# Designing an antibody Fv against a bacterial STAS/SEC14 domain-containing protein

A helix-borne tyrosine is the landmark of this site on the target, a bacterial STAS/SEC14 domain-containing protein. Both chains of the starting antibody Fv reach it, and their loops spread from there over the surrounding helices and loops. All complexes and binding effects described here come from computational prediction, with nothing measured.

Target: MPIKYSVSDDGHFINAVASGLVTAQEFIEYELAHAVDKRIRTPLYELLVIEPGAFRQIATEDISRVIEQRMDLPEPPVTHHCAIVVAESDYHAWDLAKFYEGMFRLHYPEVVIVFADPVTARIWLGMEKD

Starting Fv: VH: EVQLQQSGPELVQPGASVKISCKTSGYPLTGFPLHWVKQSHGKSLEWIGGINTDTGKTSYKQSFKDKATLTVDKSSSTAYMELNSLTSEDSAVYYCATLLFRYWGQGTLVTVSA VL: DILLTQSPAILSVSPGERVSFSCRASQSVENLLHWFQQRINGSPRLLIEYATRLKSGIPSRFSGSGSGTDFTLTINSVESEDIADYYCQQSDELPFTFGSGTKLEIK

In silico complex, binder last:
């Protein structure tokens, strides 16, 4: 269960944790699940915590595939704000998160911000402290 | 296209310090980790360290912790590596690289005269 | 630190021959092994990432295989432009490490 997520009762908040070793396919499936999960409502506030090493097998080409596949989905949900939490020395995951941030800004109205600190990320999203 | 332009060759005396620059263009330096690699004559490539260009946090190979200092100037999109207390063992070509080694600078030759 | 051992140190082949480069890791790096080419006076150039993924723009005569501890870079039909040093590199853990290199010569 490499990416586990929950949706708040009102449907406006997603809490997700990527742990262990996430495959490119599992990452793509997580991203596409937002389009079909009926619990999700806009505006959407998403927190994704990437545990150290969890993304080390994902390449930038996999991020590009997500963008391409989301363009093909009918009526995709628009994530309004997404905070990605990554350890500062996890260079691979930081690189991918920044690539994700840049690519989504160019193609979608979603705002993606990379954080080193989960508390700061929650404040930015308007979430209660965990 | 991402491009990394390094400063020119350095000829220095033992005991001195040198500061090598790596200017990035085509994508903002801020946000993508940048790495430094040493290549001595007739030897393989050796990772020196990396810097998170958003936060300034550094990681070093243990053998370089007292030798190298990595910094970044976000306003000029330029990363720096300072090498201190130079000896002949520090004579090498030094590269910067980013995007997990997909893009490399042209290299900077450092020669420490005897 | 993860040691990457490349063999042989030198490969000398004729144009059009198939050649293979070996890289062995001192512990499993799963698929986090990458291959670089460095021509004389040039910077390293990424050829293969994640053991088997050919980087965009690299000729299809290059391929990579292996996982865990044993990895191979293959050139199906060597061309004169392939004269270079070839390095493997692991990204499984810090410090990142490179192999000792294999020099390709064309007869």
């Amino acid at each position: 269960m490499p990416i586990k997520y929950s949706v708040s009762d009102d449907g406006h908040f997603i809490n997700a944790v990527a742990s262990g070793l996430v495959t490119a396919q599992e990452f793509i499936e997580y991203e596409l699940a937002h389009a079909v999960d009926k619990r999700i409502r806009t505006p959407l506030y998403e927190l994704l915590v990437i545990e150290p090493g969890a993304f080390r097998q994902i390449a930038t080409e996999d991020i590009s595939r997500v963008i391409e596949q989301r363009m093909d989905l009918p009526e995709p949900p628009v994530t309004h704000h997404c905070a990605i939490v990554v350890a500062e020395s996890d260079y691979h995951a930081w690189d991918l998160a920044k690539f994700y941030e840049g690519m989504f800004r160019l193609h979608y109205p979603e705002v993606v911000i990379v954080f080193a600190d989960p508390v700061t990320a929650r404040i930015w999203l308007g979430m209660e402290k965990d | 296209e991402v491009q990394l332009q390094q400063s020119g060759p350095e000829l220095v005396q033992p005991g001195a310090s040198v500061k090598i620059s790596c200017k990035t263009s085509g994508y903002p330096l801020t946000g993508f980790p940048l790495h430094w690699v040493k290549q001595s004559h007739g030897k393989s490539l050796e990772w020196i360290g990396g810097i998170n260009t958003d936060t300034g946090k550094t990681s070093y190979k243990q053998s370089f912790k007292d030798k190298a200092t990595l910094t970044v100037d976000k306003s000029s999109s330029t990363a720096y590596m300072e090498l201190n207390s130079l000896t002949s063992e520090d004579s090498a070509v030094y590269y910067c690289a980013t995007l997990l080694f997909r893009y490399w600078g042209q290299g900077t030759l450092v020669t420490v005269s005897a | 630190d993860i040691l990457l051992t490349q063999s042989p140190a030198i490969l000398s082949v004729s144009p059009g021959e198939r050649v293979s480069f070996s890289c062995r890791a001192s512990q499993s790096v799963e698929n986090l092994l990458h291959w670089f080419q460095q021509r004389i006076n040039g910077s390293p150039r990424l050829l293969i990432e994640y053991a088997t993924r050919l980087k965009s723009g690299i000729p299809s005569r290059f391929s990579g295989s292996g996982s865990g501890t044993d990895f191979t870079l293959t050139i199906n039909s060597v061309e004169s432009e392939d004269i270079a040093d070839y390095y493997c590199q692991q990204s499984d853990e810090l410090p990142f490490t490179f192999g000792s290199g294999t020099k390709l010569e064309i007869k």

Numbering is sequential along each chain, not Kabat or IMGT. Each round makes one swap in the parent sequence, meaning the best design so far.

## Heavy-chain loops along the target's Y91 helix

Round 1 is heavy-chain F32I, in CDR-H1, where the phenylalanine rests against the target's D95, K98 and F99. Predicted binding is severely impaired. The variant has no reliable placement on the target, so its contacts are unknown. A flat ring probably covers this stretch of helix in a way that short, branched isoleucine cannot.

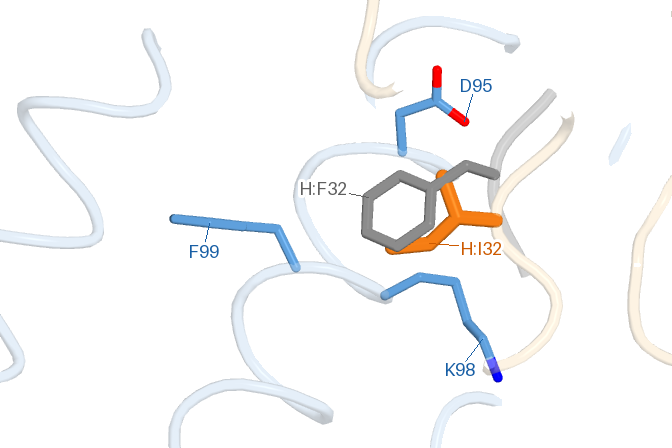
Heavy-chain F32I beside D95, K98 and F99, with the old side chain gray, the new one orange and target residues blue. Throughout, dashed lines are the polar contacts of just the one model drawn; some don't hold up in repeat predictions, and the text doesn't count them.

Round 2 is heavy-chain L100F, replacing a CDR-H3 leucine that lies against the target's H92 and D95. Predicted affinity falls sharply, and the model cannot settle on a complex. Both residues are hydrophobic, so the likely problem is fitting a larger, rigid ring into the leucine's space.

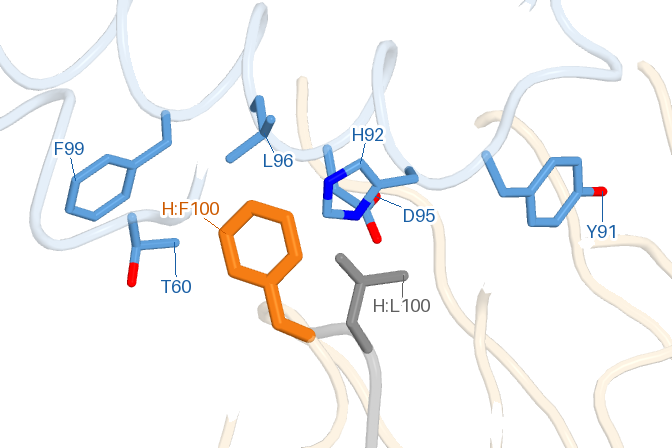
Heavy-chain L100F with target residues T60, Y91, H92, D95, L96 and F99.

Round 3 is heavy-chain G31N. This CDR-H1 glycine only grazes the target's W94 and K98. The variant is predicted to be a much weaker binder than the parent sequence, with no dependable pose. Glycine may matter despite its sparse contacts, by letting the loop bend or approach the helix closely.

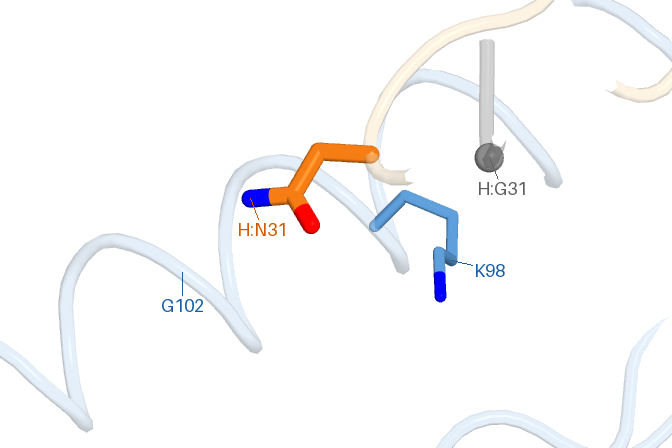
Heavy-chain G31N near the target's K98 and G102.

## The light chain and the target's R56–D62 stretch

In round 4, light-chain R53L replaces a CDR-L2 arginine that forms a salt bridge with the target's D62. The modelled grip is far looser, and the docking is uncertain. Leucine cannot pair with a carboxylate, and it plausibly suits this acidic patch poorly.

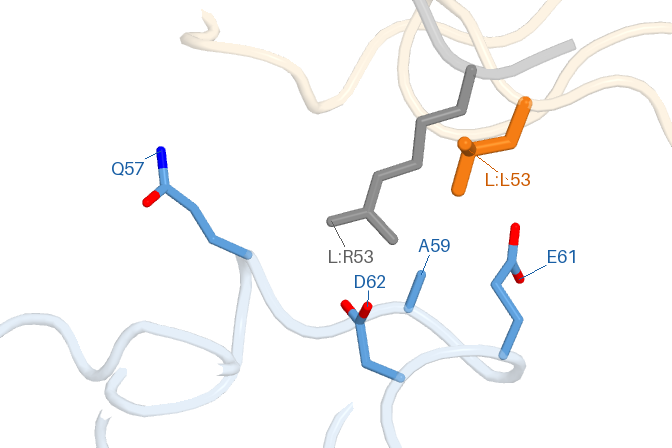
Light-chain R53L with the target's Q57, A59, E61 and D62.

Round 5 is light-chain L32M, in CDR-L1, where leucine leans on the target's R56. Computed binding is badly impaired, and no trustworthy complex emerges. Methionine keeps the hydrophobic character, which suggests that leucine's compact, branched shape matters too.

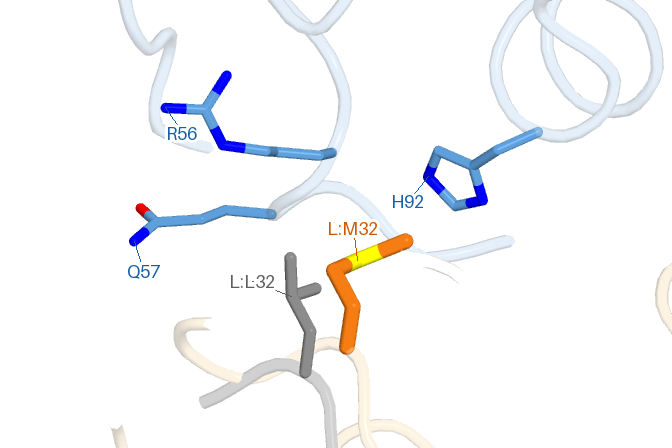
Light-chain L32M with the target's R56, Q57 and H92.

Round 6 is light-chain D92Q. The CDR-L3 aspartate makes a salt bridge with the target's R56. Predicted affinity falls, though less steeply than in the preceding rounds. The pose is again unreliable, but losing a negative charge beside an arginine is a reasonable explanation.

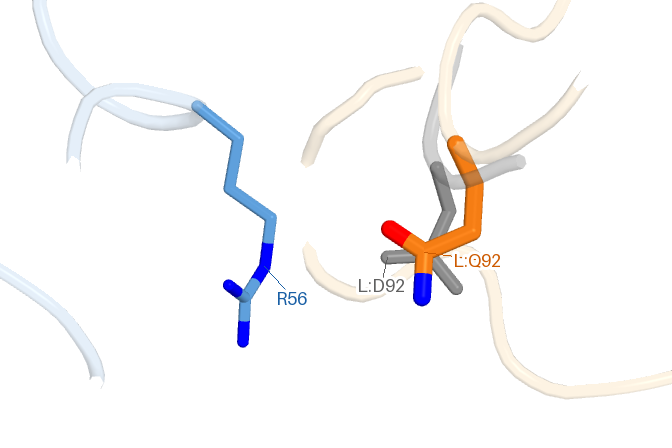
Light-chain D92Q beside the target's R56.

Round 7, light-chain L32R, returns to the leucine lying against the target's R56. This variant is expected to bind far more weakly than the parent sequence, and it has no credible pose. As with methionine, the leucine's fit is probably lost, and a positive charge next to R56 could add repulsion.

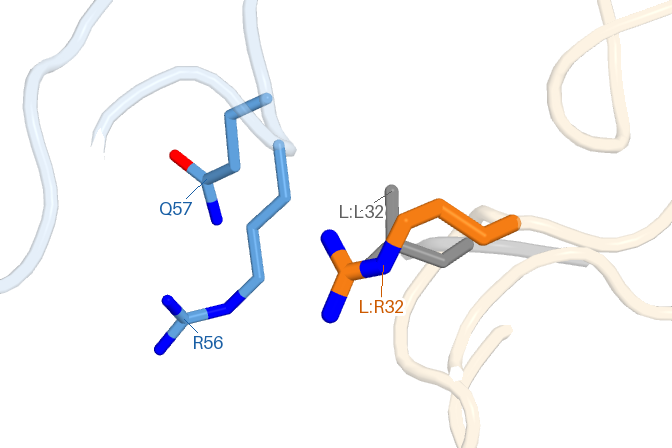
Light-chain L32R with the target's R56 and Q57.

## Heavy-chain positions facing the target's E88–K98 region

Round 8 is heavy-chain G31A, adding just a methyl group to the glycine that skims the target's W94 and K98. The predicted grip is much looser, with no convincing placement. Since alanine and asparagine both fare so poorly, the position likely needs glycine's backbone freedom or has no room for a side chain.

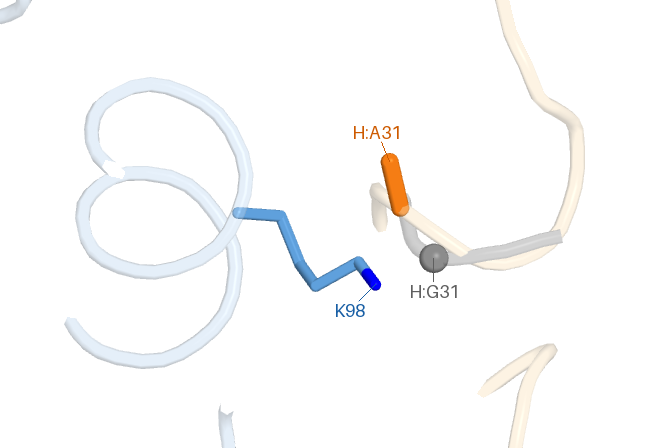
Heavy-chain G31A, laid onto the earlier design's pose, near the target's K98.

Round 9 is heavy-chain G50K, in CDR-H2, where the glycine backbone hydrogen-bonds to the target's Y91. Modelled binding is heavily impaired, and the complex is left unresolved. Lysine has the same backbone groups, but its long, charged side chain probably crowds the space around the tyrosine.

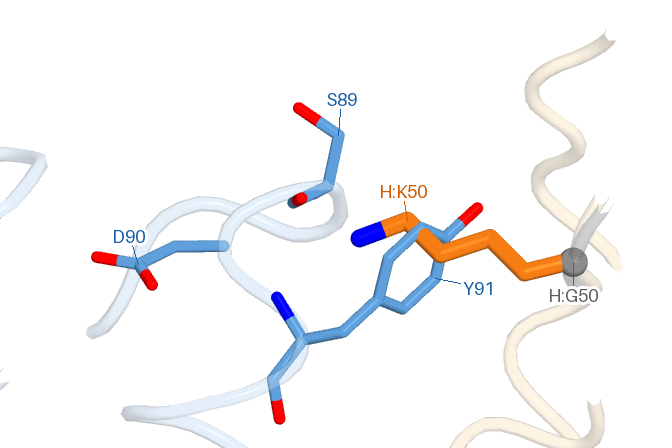
Heavy-chain G50K, laid onto the earlier design's pose, with the target's S89, D90 and Y91.

Round 10 is heavy-chain K57F, replacing a CDR-H2 lysine that lies against the target's E88. Predicted affinity rises. The phenylalanine keeps the E88 contact and also reaches S89. The lysine showed no salt bridge to that glutamate, so a ring that covers more of the loop plausibly gains surface at little cost. F57 joins the parent sequence.

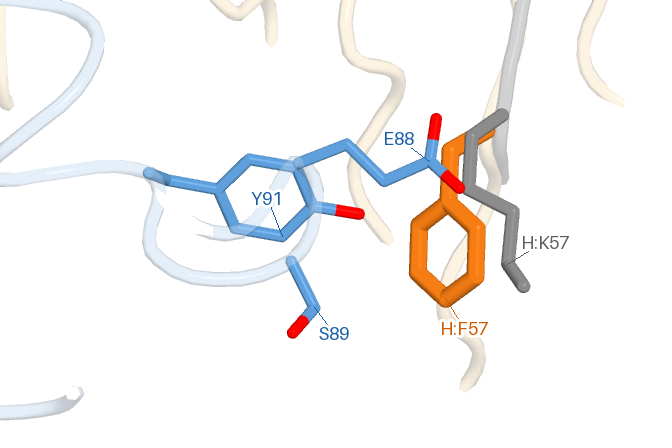
Heavy-chain K57F with the target's E88, S89 and Y91.

## Charged residues around the rim

Round 11 is heavy-chain R102P. This CDR-H3 arginine only brushes the target's T60 and E61. The variant is predicted to be neither noticeably stronger nor weaker. Proline makes no consistent target contact, which suggests the arginine contributes little in this setting. The parent sequence keeps R102.

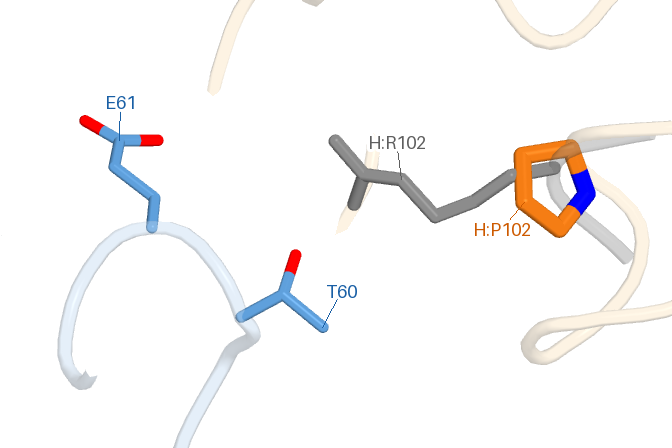
Heavy-chain R102P near the target's T60 and E61.

Round 12 is heavy-chain D54E, in CDR-H2. The aspartate sits against the target's W94 and forms a salt bridge with K98. The computed grip is tighter than before. Glutamate makes the same contacts, so these alone don't explain the gain, although its extra methylene may allow a more relaxed charge pairing. E54 is carried forward alongside F57.

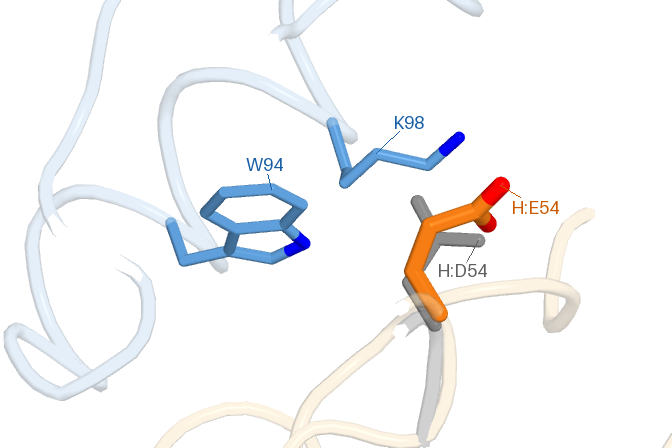
Heavy-chain D54E with the target's W94 and K98.

## The target's R56–D62 stretch and Y91 helix, revisited

Round 13 is light-chain L32D. In the current parent sequence, the leucine contacts the target's R56 and Q57. Predicted binding is greatly impaired. Aspartate barely reaches R56 and forms no salt bridge, and a new backbone hydrogen bond from heavy-chain L100 to the target's D95 does not compensate. Taken with methionine and arginine, this points to a need for leucine's shape and nonpolar surface, whatever the replacement's charge.

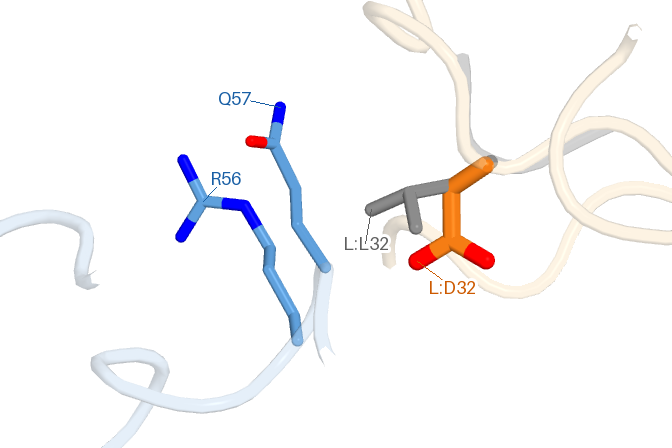
Light-chain L32D with the target's R56 and Q57.

Round 14 is heavy-chain S59A. This CDR-H2 serine touches the target's Y91 and hydrogen-bonds to it through both backbone and side chain. Expected affinity falls. Alanine keeps the backbone bond and the packing, while heavy-chain N52 and F57 pick up Y91 contacts, including a backbone hydrogen bond from F57. The decline despite these additions suggests that the serine hydroxyl matters.

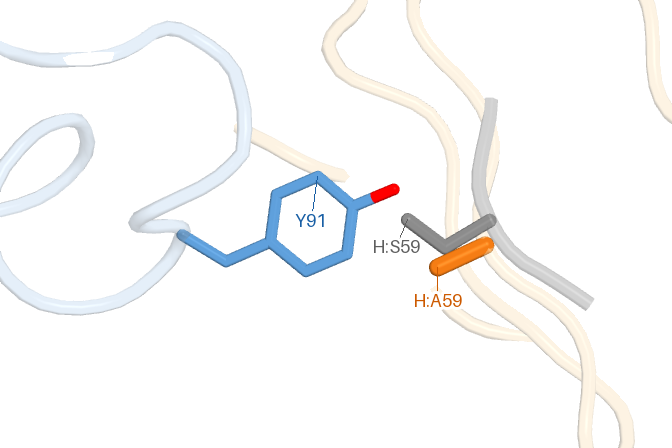
Heavy-chain S59A beside the target's Y91.

Round 15 is light-chain R53N, again at the arginine paired with the target's D62. The variant is modelled as a weaker binder than the parent sequence. Asparagine loses the salt bridge and only skims the target's E61. Since polar asparagine and nonpolar leucine both lose ground, arginine's charge and reach are probably what count.

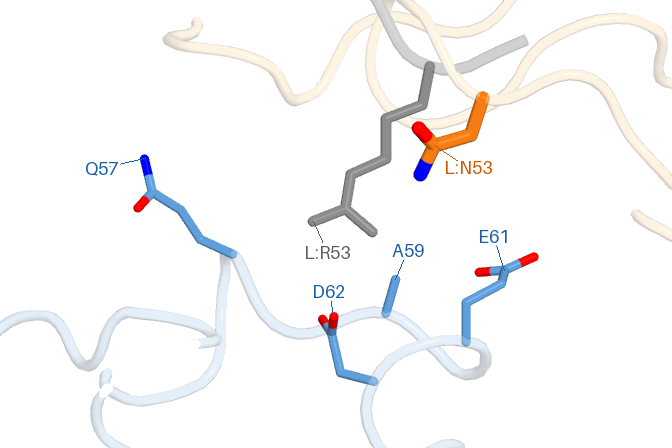
Light-chain R53N with the target's Q57, A59, E61 and D62.

Round 16 is heavy-chain P33S, replacing a CDR-H1 proline that rests against the target's Y91, W94 and D95. The predicted grip is tighter. Serine gives up the W94 contact, stays against Y91 and hydrogen-bonds to D95 through both backbone and side chain. Proline has neither a backbone NH nor a hydroxyl, so these new donors likely suit the carboxylate. Nearby, heavy-chain L99 gains contact with the target's T60 and D95, and the heavy-chain L100 backbone bonds to D95. S33 is kept.

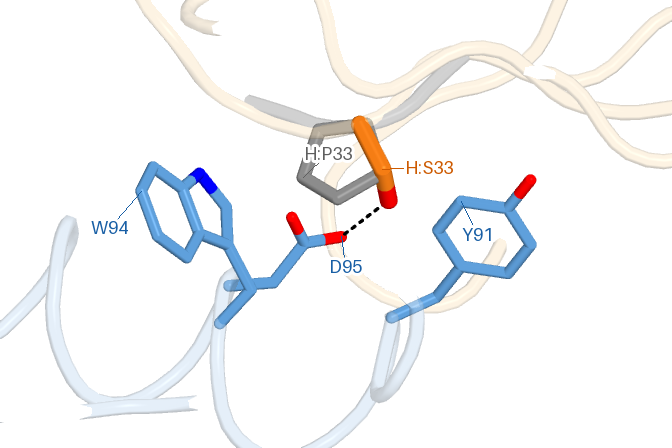
Heavy-chain P33S with the target's Y91, W94 and D95.

## What this target wants from a binder

The best design combines heavy-chain K57F, D54E and P33S with the original light chain. Its interface is modelled with confidence, and it is predicted to bind far better than the starting Fv.

Final Fv: VH: EVQLQQSGPELVQPGASVKISCKTSGYPLTGFSLHWVKQSHGKSLEWIGGINTETGFTSYKQSFKDKATLTVDKSSSTAYMELNSLTSEDSAVYYCATLLFRYWGQGTLVTVSA VL: DILLTQSPAILSVSPGERVSFSCRASQSVENLLHWFQQRINGSPRLLIEYATRLKSGIPSRFSGSGSGTDFTLTINSVESEDIADYYCQQSDELPFTFGSGTKLEIK

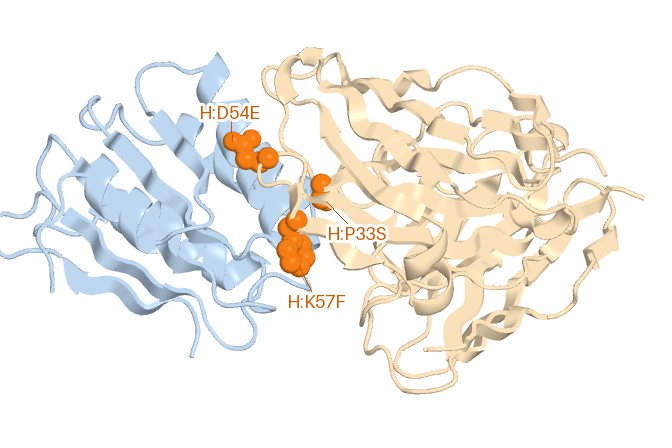
The whole final complex, with the target pale blue, the binder pale orange and side chains that differ from the start shown as orange spheres.

Along the target's Y91 helix, the predictions favor close fit and well-placed hydrogen bonds. Around Y91 itself, that means glycine at heavy-chain 50 and a serine hydroxyl at 59. The target's D95 suits the donors of heavy-chain S33, flanked by the aromatic F32 and aliphatic L100, with glycine retained at 31.

Toward the edge, they favor a ring at heavy-chain 57 over the target's E88 and S89, and glutamate at heavy-chain 54 opposite K98. On the light chain, they favor L32 against the target's R56 and Q57, and R53 paired with D62. Aspartate is also preferred to glutamine at light-chain 92, although its salt bridge is absent from the final model. Heavy-chain 102 looks tolerant, but that result predates the final model, in which its arginine bonds to the target's T60 and E61.

The predictions argue against adding side chains at the two glycines, removing the light-chain R53 charge or the heavy-chain S59 hydroxyl, and treating hydrophobic residues as interchangeable at heavy-chain 32 and 100 or light-chain 32.